Designing a minibinder against an Asp23/Gls24 family protein

A lone tyrosine sits on a helix of our target, an Asp23/Gls24 family envelope stress response protein from Coriobacteriia. Beside it lies a patch of leucines and valines, bordered by glutamates and by a loop carrying an arginine and a serine.

Here is the target: MAQTIPGTLRVSNDVIADLAGYAALECYGVVGMAYTDAQDNIVRLLSLGSLRKGIDVSTCEGRVKVDLHTVLEQGVNMASVSCNLESAVRFTLKEVAEIDNADVTVHVEDLRANK

And here is the starting minibinder, 66 residues long: SDDEIVEEIMSAAIKRARKPPGFDKSRRRRYLFLLVRVDSIAREMGRDSPEMIERLEEAIEEYLNQ

A model of the two together, with the target as the first chain:
């Protein structure tokens, strides 16, 4: 039995992570999603086919928690970009997956030159 | 057969993917909207193996190429 979230759809955590990743990449100032390898602690940019590796999704007491691990462009206002990311992801989860109760947290793992 | 299962899931997902006029203007958002519904239906049917999900993703791409 796959994990489900209250609402009209039974959306898996993997699909939630995919939605969040694609929404994040549409935001200004985002270079990509980040993956930190546990063996060497190096932050790597994820390809479009593996975005979910930089996104932790959990459900607790009927609420969805989404943690985005990102790399932002060098020189951006990190607080502003992070706020826009949170809003964009929440909006996308609501619009596409009918999820109204997502808690979204942005983690800036690195700053890099544009793409 | 797996092909018949894919067709059943795709048909149901397309039917459930009702949208207000003008909502979905990008291929990526259309893909994601279908993926959510395909994933949900496949799981309801117990047909959500990694191989089946990959085939369903391919079917979404084919549908959108029309």
């Amino acid at each position: 039995m796959a994990q489900t979230i209250p609402g009209t759809l039974r959306v898996s955590n993997d699909v939630i992570a995919d939605l969040a990743g694609y929404a994040a990449l549409e935001c200004y100032g985002v270079v990509g999603m980040a993956y930190t390898d546990a063996q060497d602690n190096i932050v790597r940019l994820l390809s479009l086919g593996s975005l979910r590796k930089g996104i932790d999704v959990s459900t607790c007491e009927g609420r969805v928690k989404v943690d985005l691990h990102t790399v932002l462009e060098q020189g951006v206002n990190m607080a502003s970009v992070s706020c826009n990311l949170e809003s964009a992801v929440r909006f996308t989860l609501k619009e596409v997956a009918e999820i109204d109760n997502a808690d979204v947290t942005v983690h800036v793992e690195d700053l890099r030159a544009n793409k | 057969s797996d092909d018949e299962i894919v067709e059943e899931i795709m048909s149901a997902a397309i039917k459930r993917a009702r949208k207000p006029p003008g909502f979905d203007k990008s291929r990526r958002r259309r893909y994601l909207f279908l993926l959510v519904r395909v994933d949900s239906i496949a799981r309801e049917m117990g047909r959500d193996s990694p191989e089946m999900i990959e085939r369903l993703e391919e079917a979404i791409e084919e549908y959108l190429n029309q």

The binder's second helix lies across the site, reaching from target Y22 to target R10. Every structure and verdict here comes from computation, not from measurement. We compare each candidate with the best design so far, which we call the reference.

We begin with the binder mutation E44→D: no real gain or loss is predicted. Binder E44, on helix 2, only grazes target R10, while the shorter aspartate makes a salt bridge to it. A charge pair at the rim may be worth little in competition with water. We keep E44.

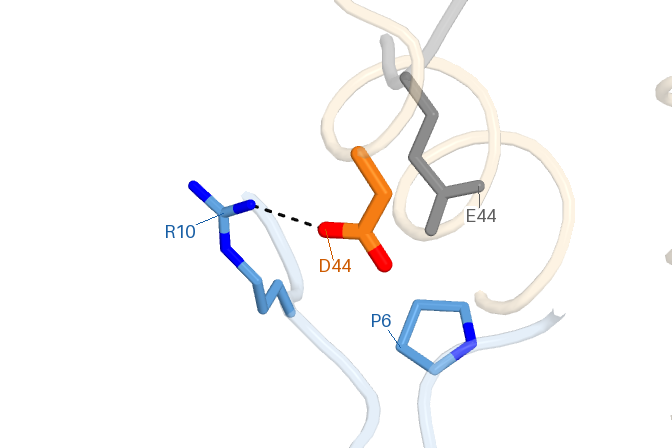
Binder E44→D near target P6 and R10, with the old side chain gray, the new one orange and target residues blue. Only one of the repeated predictions is pictured each time, with dashes for its possible hydrogen bonds; the text follows the consensus of the predictions, so the two can differ.

The model suggests that V36→G leaves affinity lower than before. Binder V36, on helix 2, rests against target L9, V15, L19 and A97, and with glycine the binder cannot be placed reliably. Glycine removes nonpolar surface and tends to loosen helices, and either could matter. Valine stays.

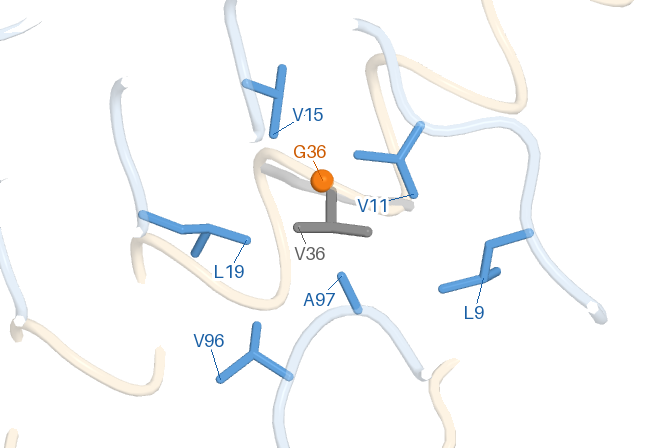
Binder V36→G, laid onto the earlier pose, among target L9, V15, L19 and A97.

For R37→T/D39→L/R43→M, the predicted interface is weaker. In the reference, binder R37 pairs with target E98 and hydrogen-bonds to the backbone of target V96. Further along helix 2, D39 bonds to target S12, and R43 to the backbone of target R10. The candidate has no dependable pose, plausibly for want of these polar links, though we cannot blame any single mutation.

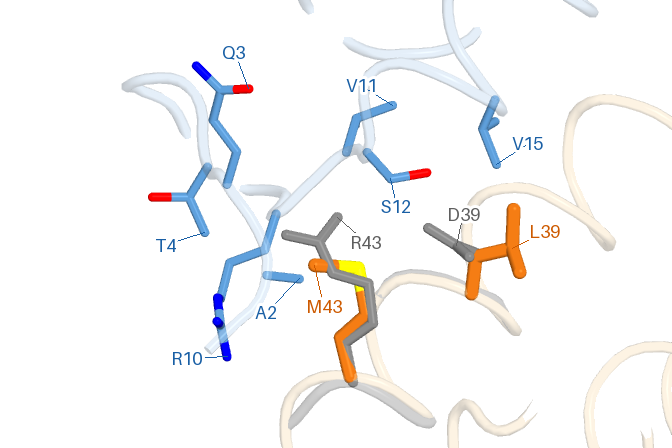
Binder D39→L and R43→M, laid onto the earlier pose, near target R10, S12 and V15.

With P20→R included, the binder is expected to outbind the reference by a wide margin. The proline, in a binder loop, has no steady contact, whereas arginine lies against target E98 and forms a salt bridge. Elsewhere, binder R28 and R29 gain salt bridges to target E26 and E95 respectively, and binder F33 meets target E95, though binder S40 loses its packing against target R10. The added positive charge seems to settle the binder along the acidic border. This becomes our reference.

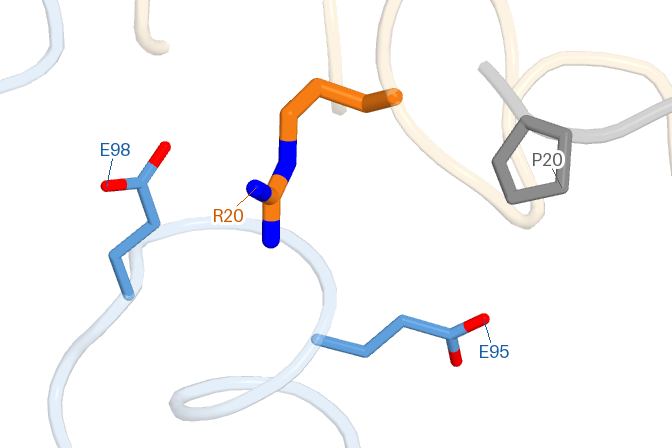
Binder P20→R near target E95 and E98, with the old binder laid onto the new pose.

Next is L32→M, one to drop, with far weaker predicted binding. Binder L32, on helix 2, nestles against target L19 and Y22. Methionine keeps both and reaches target V96, but the pose shifts: binder R20 loses target E98, and binder R28 leaves target Y22. The compact, branched leucine may seat the helix more precisely.

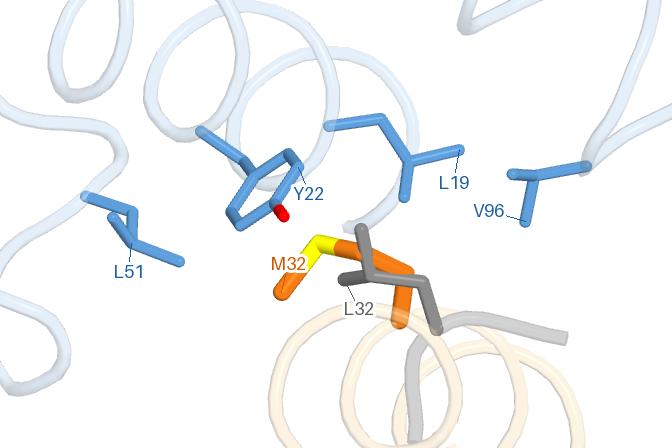
Binder L32→M among target L19, Y22, L51 and V96.

According to the model, R28→M leaves affinity much lower. Binder R28, on helix 2, lies against target Y22 while its charged tip pairs with target E26. Methionine could mimic the arginine's nonpolar stem but not its charge, and no trustworthy pose emerges.

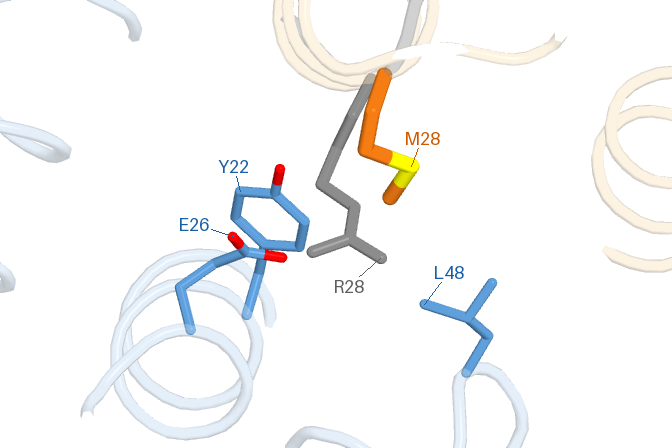
Binder R28→M beside target Y22, E26 and L48.

For R28→Y, the modelled interface is also far weaker, and the placement uncertain. A ring might in principle stack on target Y22, but it cannot make a salt bridge to target E26. Together, the two replacements suggest that this position needs both reach and positive charge, so R28 remains.

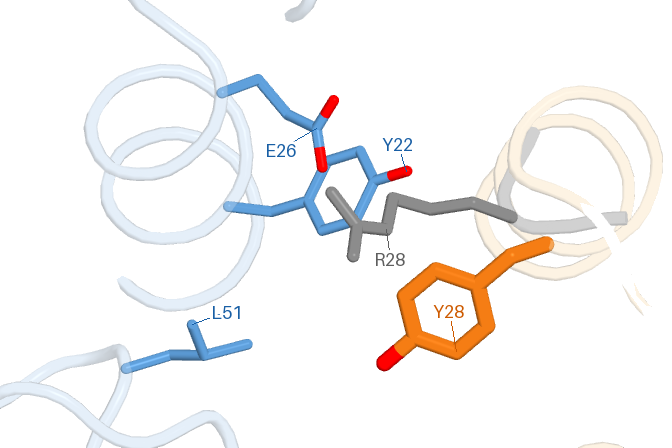
Binder R28→Y beside target Y22, E26 and L51.

As long as it carries F33→M, the binder is predicted to fall far short of the reference. Binder F33, on helix 2, covers target E95 and V96, while methionine touches only V96. A flexible chain probably cannot stand in for the ring's broad, rigid face.

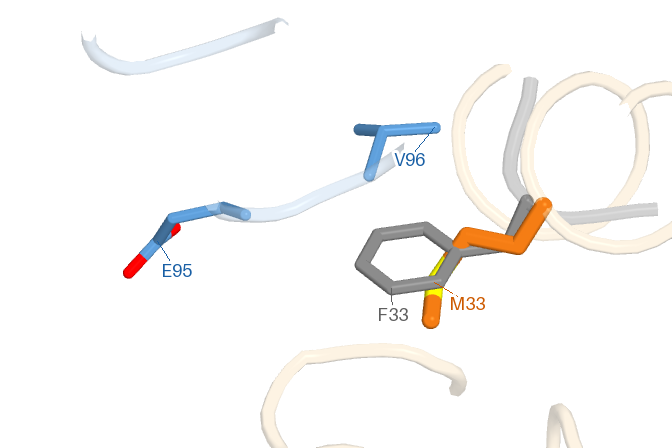
Binder F33→M against target E95 and V96.

Now R20→P/D39→M/R43→A: we discard it, since computed binding is far worse. It removes the binder's loop arginine that pairs with target E98, along with the side chains that hydrogen-bond to target S12 and the R10 backbone. No clear pose is found. The starting design docks with P20, so the other two mutations probably add to the damage.

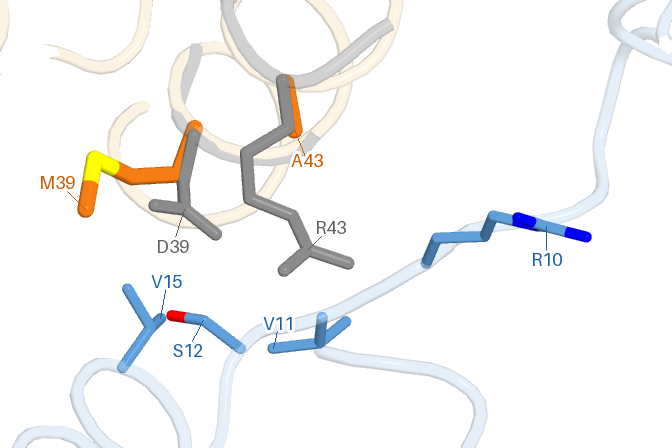
Binder D39→M and R43→A, laid onto the earlier pose, near target R10, S12 and V15.

The model indicates that F33→S leaves affinity far below the reference. Small, polar serine offers little to replace the ring's contact with target E95 and V96, and the binder's position becomes uncertain. As with methionine, the inference is that this spot favors a large, flat side chain.

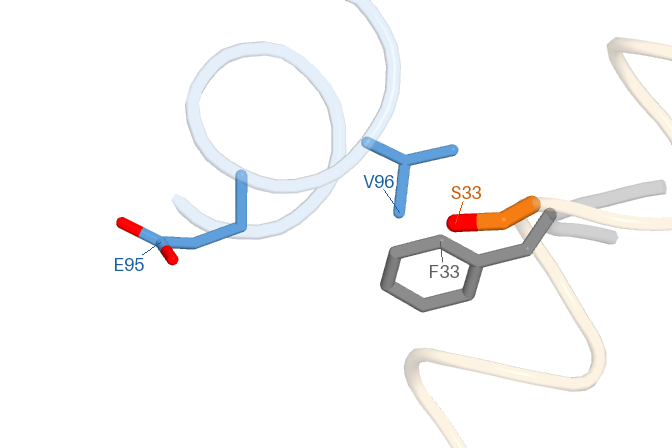
Binder F33→S beside target E95 and V96.

For R43→Q, the interface is predicted to bind better. Glutamine keeps the hydrogen bond to the backbone of target R10 and leans on that residue instead of target S12. Binder S40 also regains its packing against target R10. A neutral amide likely helps by supplying the bond without putting two positive charges side by side. We carry Q43 forward.

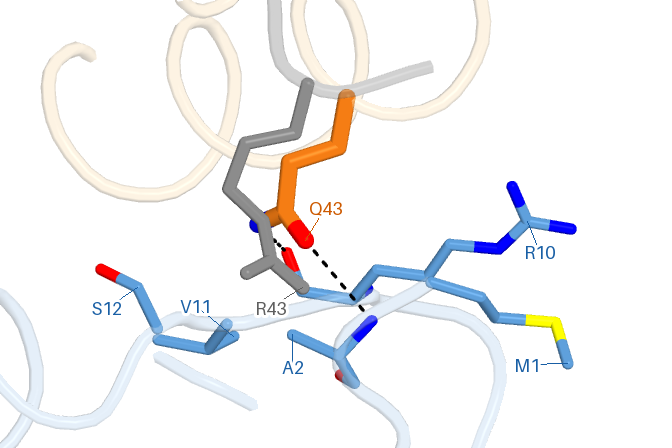
Binder R43→Q near target R10, V11 and S12.

With E44→N in place, the binder is expected to track the reference closely. Where glutamate only brushes target R10, asparagine hydrogen-bonds to target T4 and R10. Again, new polar contacts from this position bring no evident benefit, and the reference is unchanged.

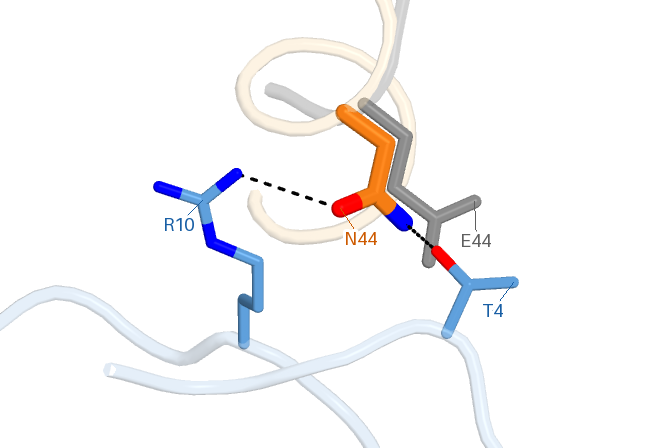
Binder E44→N near target T4 and R10.

Then comes V36→A/E44→N/E57→K, a keeper, with stronger predicted binding. Binder V36 sits against target L19 and A97 in the reference, while alanine only skims target V11, V15 and V96, and binder L32 now reaches target V96. Binder N44 bonds to target R10. On helix 3, where binder E57 has no steady contact, lysine forms a salt bridge with target D18, despite lying near the positive target R52. Since E44→N alone changes little, the smaller side chain or the new charge pair may be responsible, but neither is tested alone. All three mutations enter the reference.

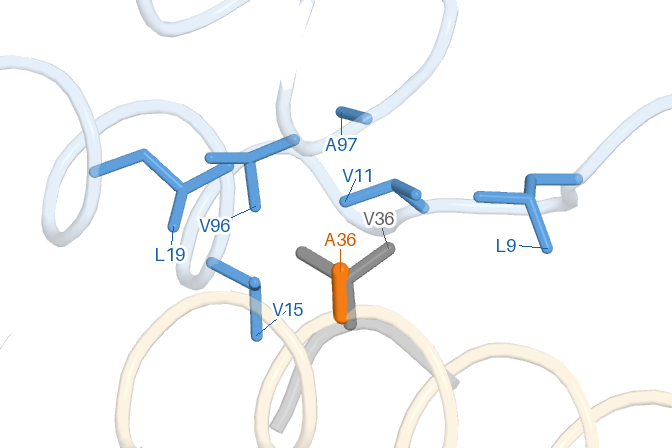
Binder V36→A among target V11, V15, L19, V96 and A97.

The model suggests that A36→L lowers affinity sharply. Alanine's light touch on the target's valines gives way to a complex that cannot be modelled with confidence. Leucine is probably too bulky here. Recalling glycine, we can infer a narrow window: some side chain, but a small one.

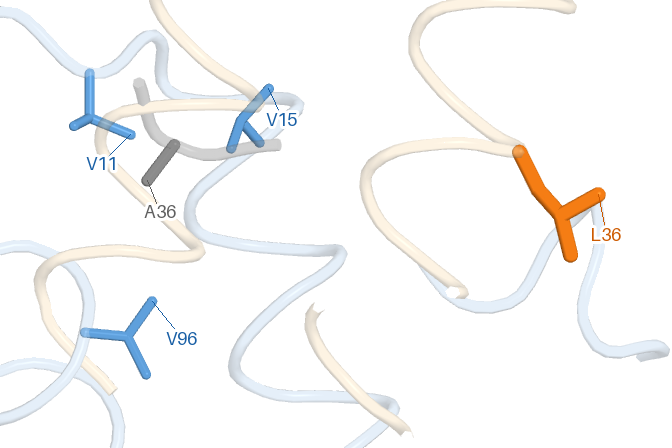
Binder A36→L, laid onto the earlier pose, among target V11, V15 and V96.

For Q43→D, the computed interface is much weaker, with no settled pose. A negative charge might look attractive beside target R10, but the glutamine's hydrogen bond goes to the backbone. Arginine and glutamine are both long and can donate such a bond; aspartate is short and cannot, which may explain the loss.

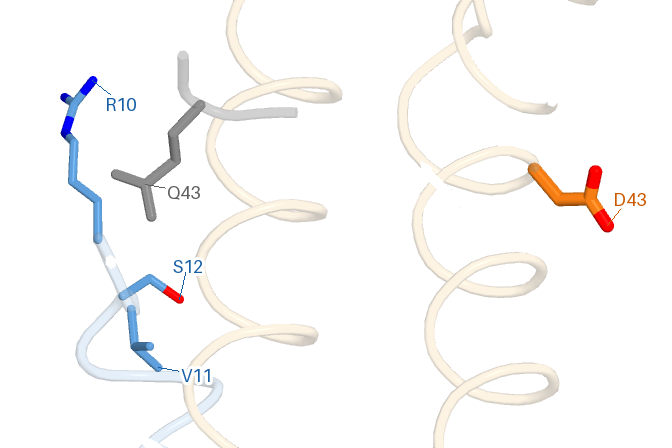
Binder Q43→D, laid onto the earlier pose, near target R10, V11 and S12.

With R16→V/L32→M/L35→K, the binder is predicted to trail the reference badly, and its docking is unresolved. Binder R16, on helix 1, has no steady target contact. On helix 2, L32 meets target L19, Y22 and V96, and L35 meets target V15. Methionine at 32 has already fared poorly, and lysine brings charge to a nonpolar contact, but we cannot apportion the loss.

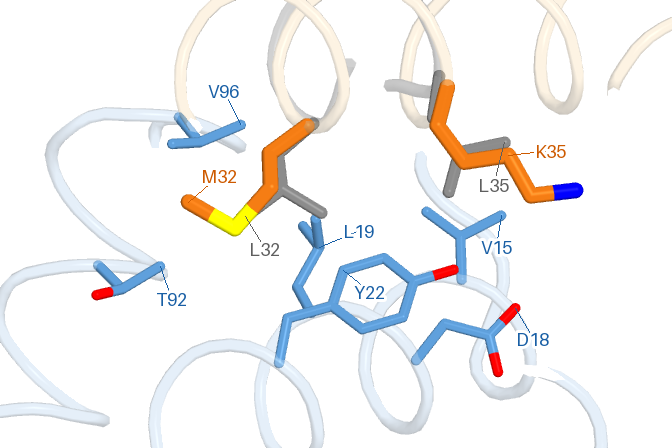
Binder L32→M and L35→K near target V15, L19, Y22 and V96.

The best design overall therefore carries P20→R/V36→A/R43→Q/E44→N/E57→K. Its interface is modelled with confidence, and it is predicted to bind far better than the start.

Its sequence is: SDDEIVEEIMSAAIKRARKRPGFDKSRRRRYLFLLARVDSIAQNMGRDSPEMIERLKEAIEEYLNQ

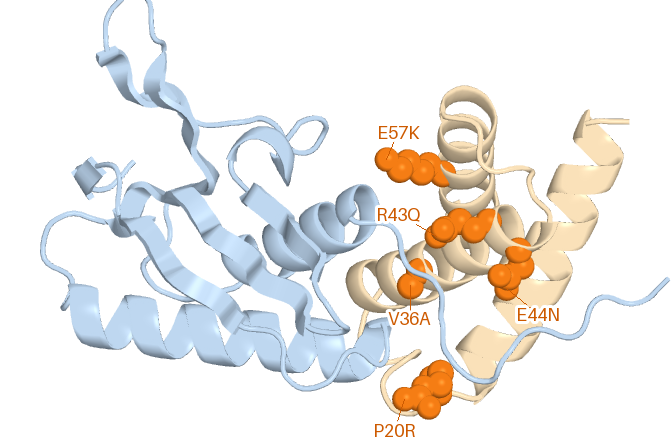
The whole final complex, with the target pale blue, the binder pale orange and side chains that differ from the start as orange spheres.

So what does this target want? The predictions favor a nonpolar center on binder helix 2: leucine at 32 against target L19 and Y22, phenylalanine at 33 over target E95 and V96, a small residue such as alanine or valine at 36, and probably leucine at 35. Around it they favor positive charges, with binder R20 facing target E98 and binder R28 facing target E26. Binder R29, R37 and K57 fit that pattern, though none is tested alone.

Along the target's R10 to S12 loop, the predictions favor hydrogen bonding, from a neutral glutamine at binder position 43 and probably aspartate at 39, while 44 tolerates several polar residues. They disfavor glycine or leucine at 36, methionine at 32, loss of the ring at 33, loss of the arginine at 28, and aspartate at 43.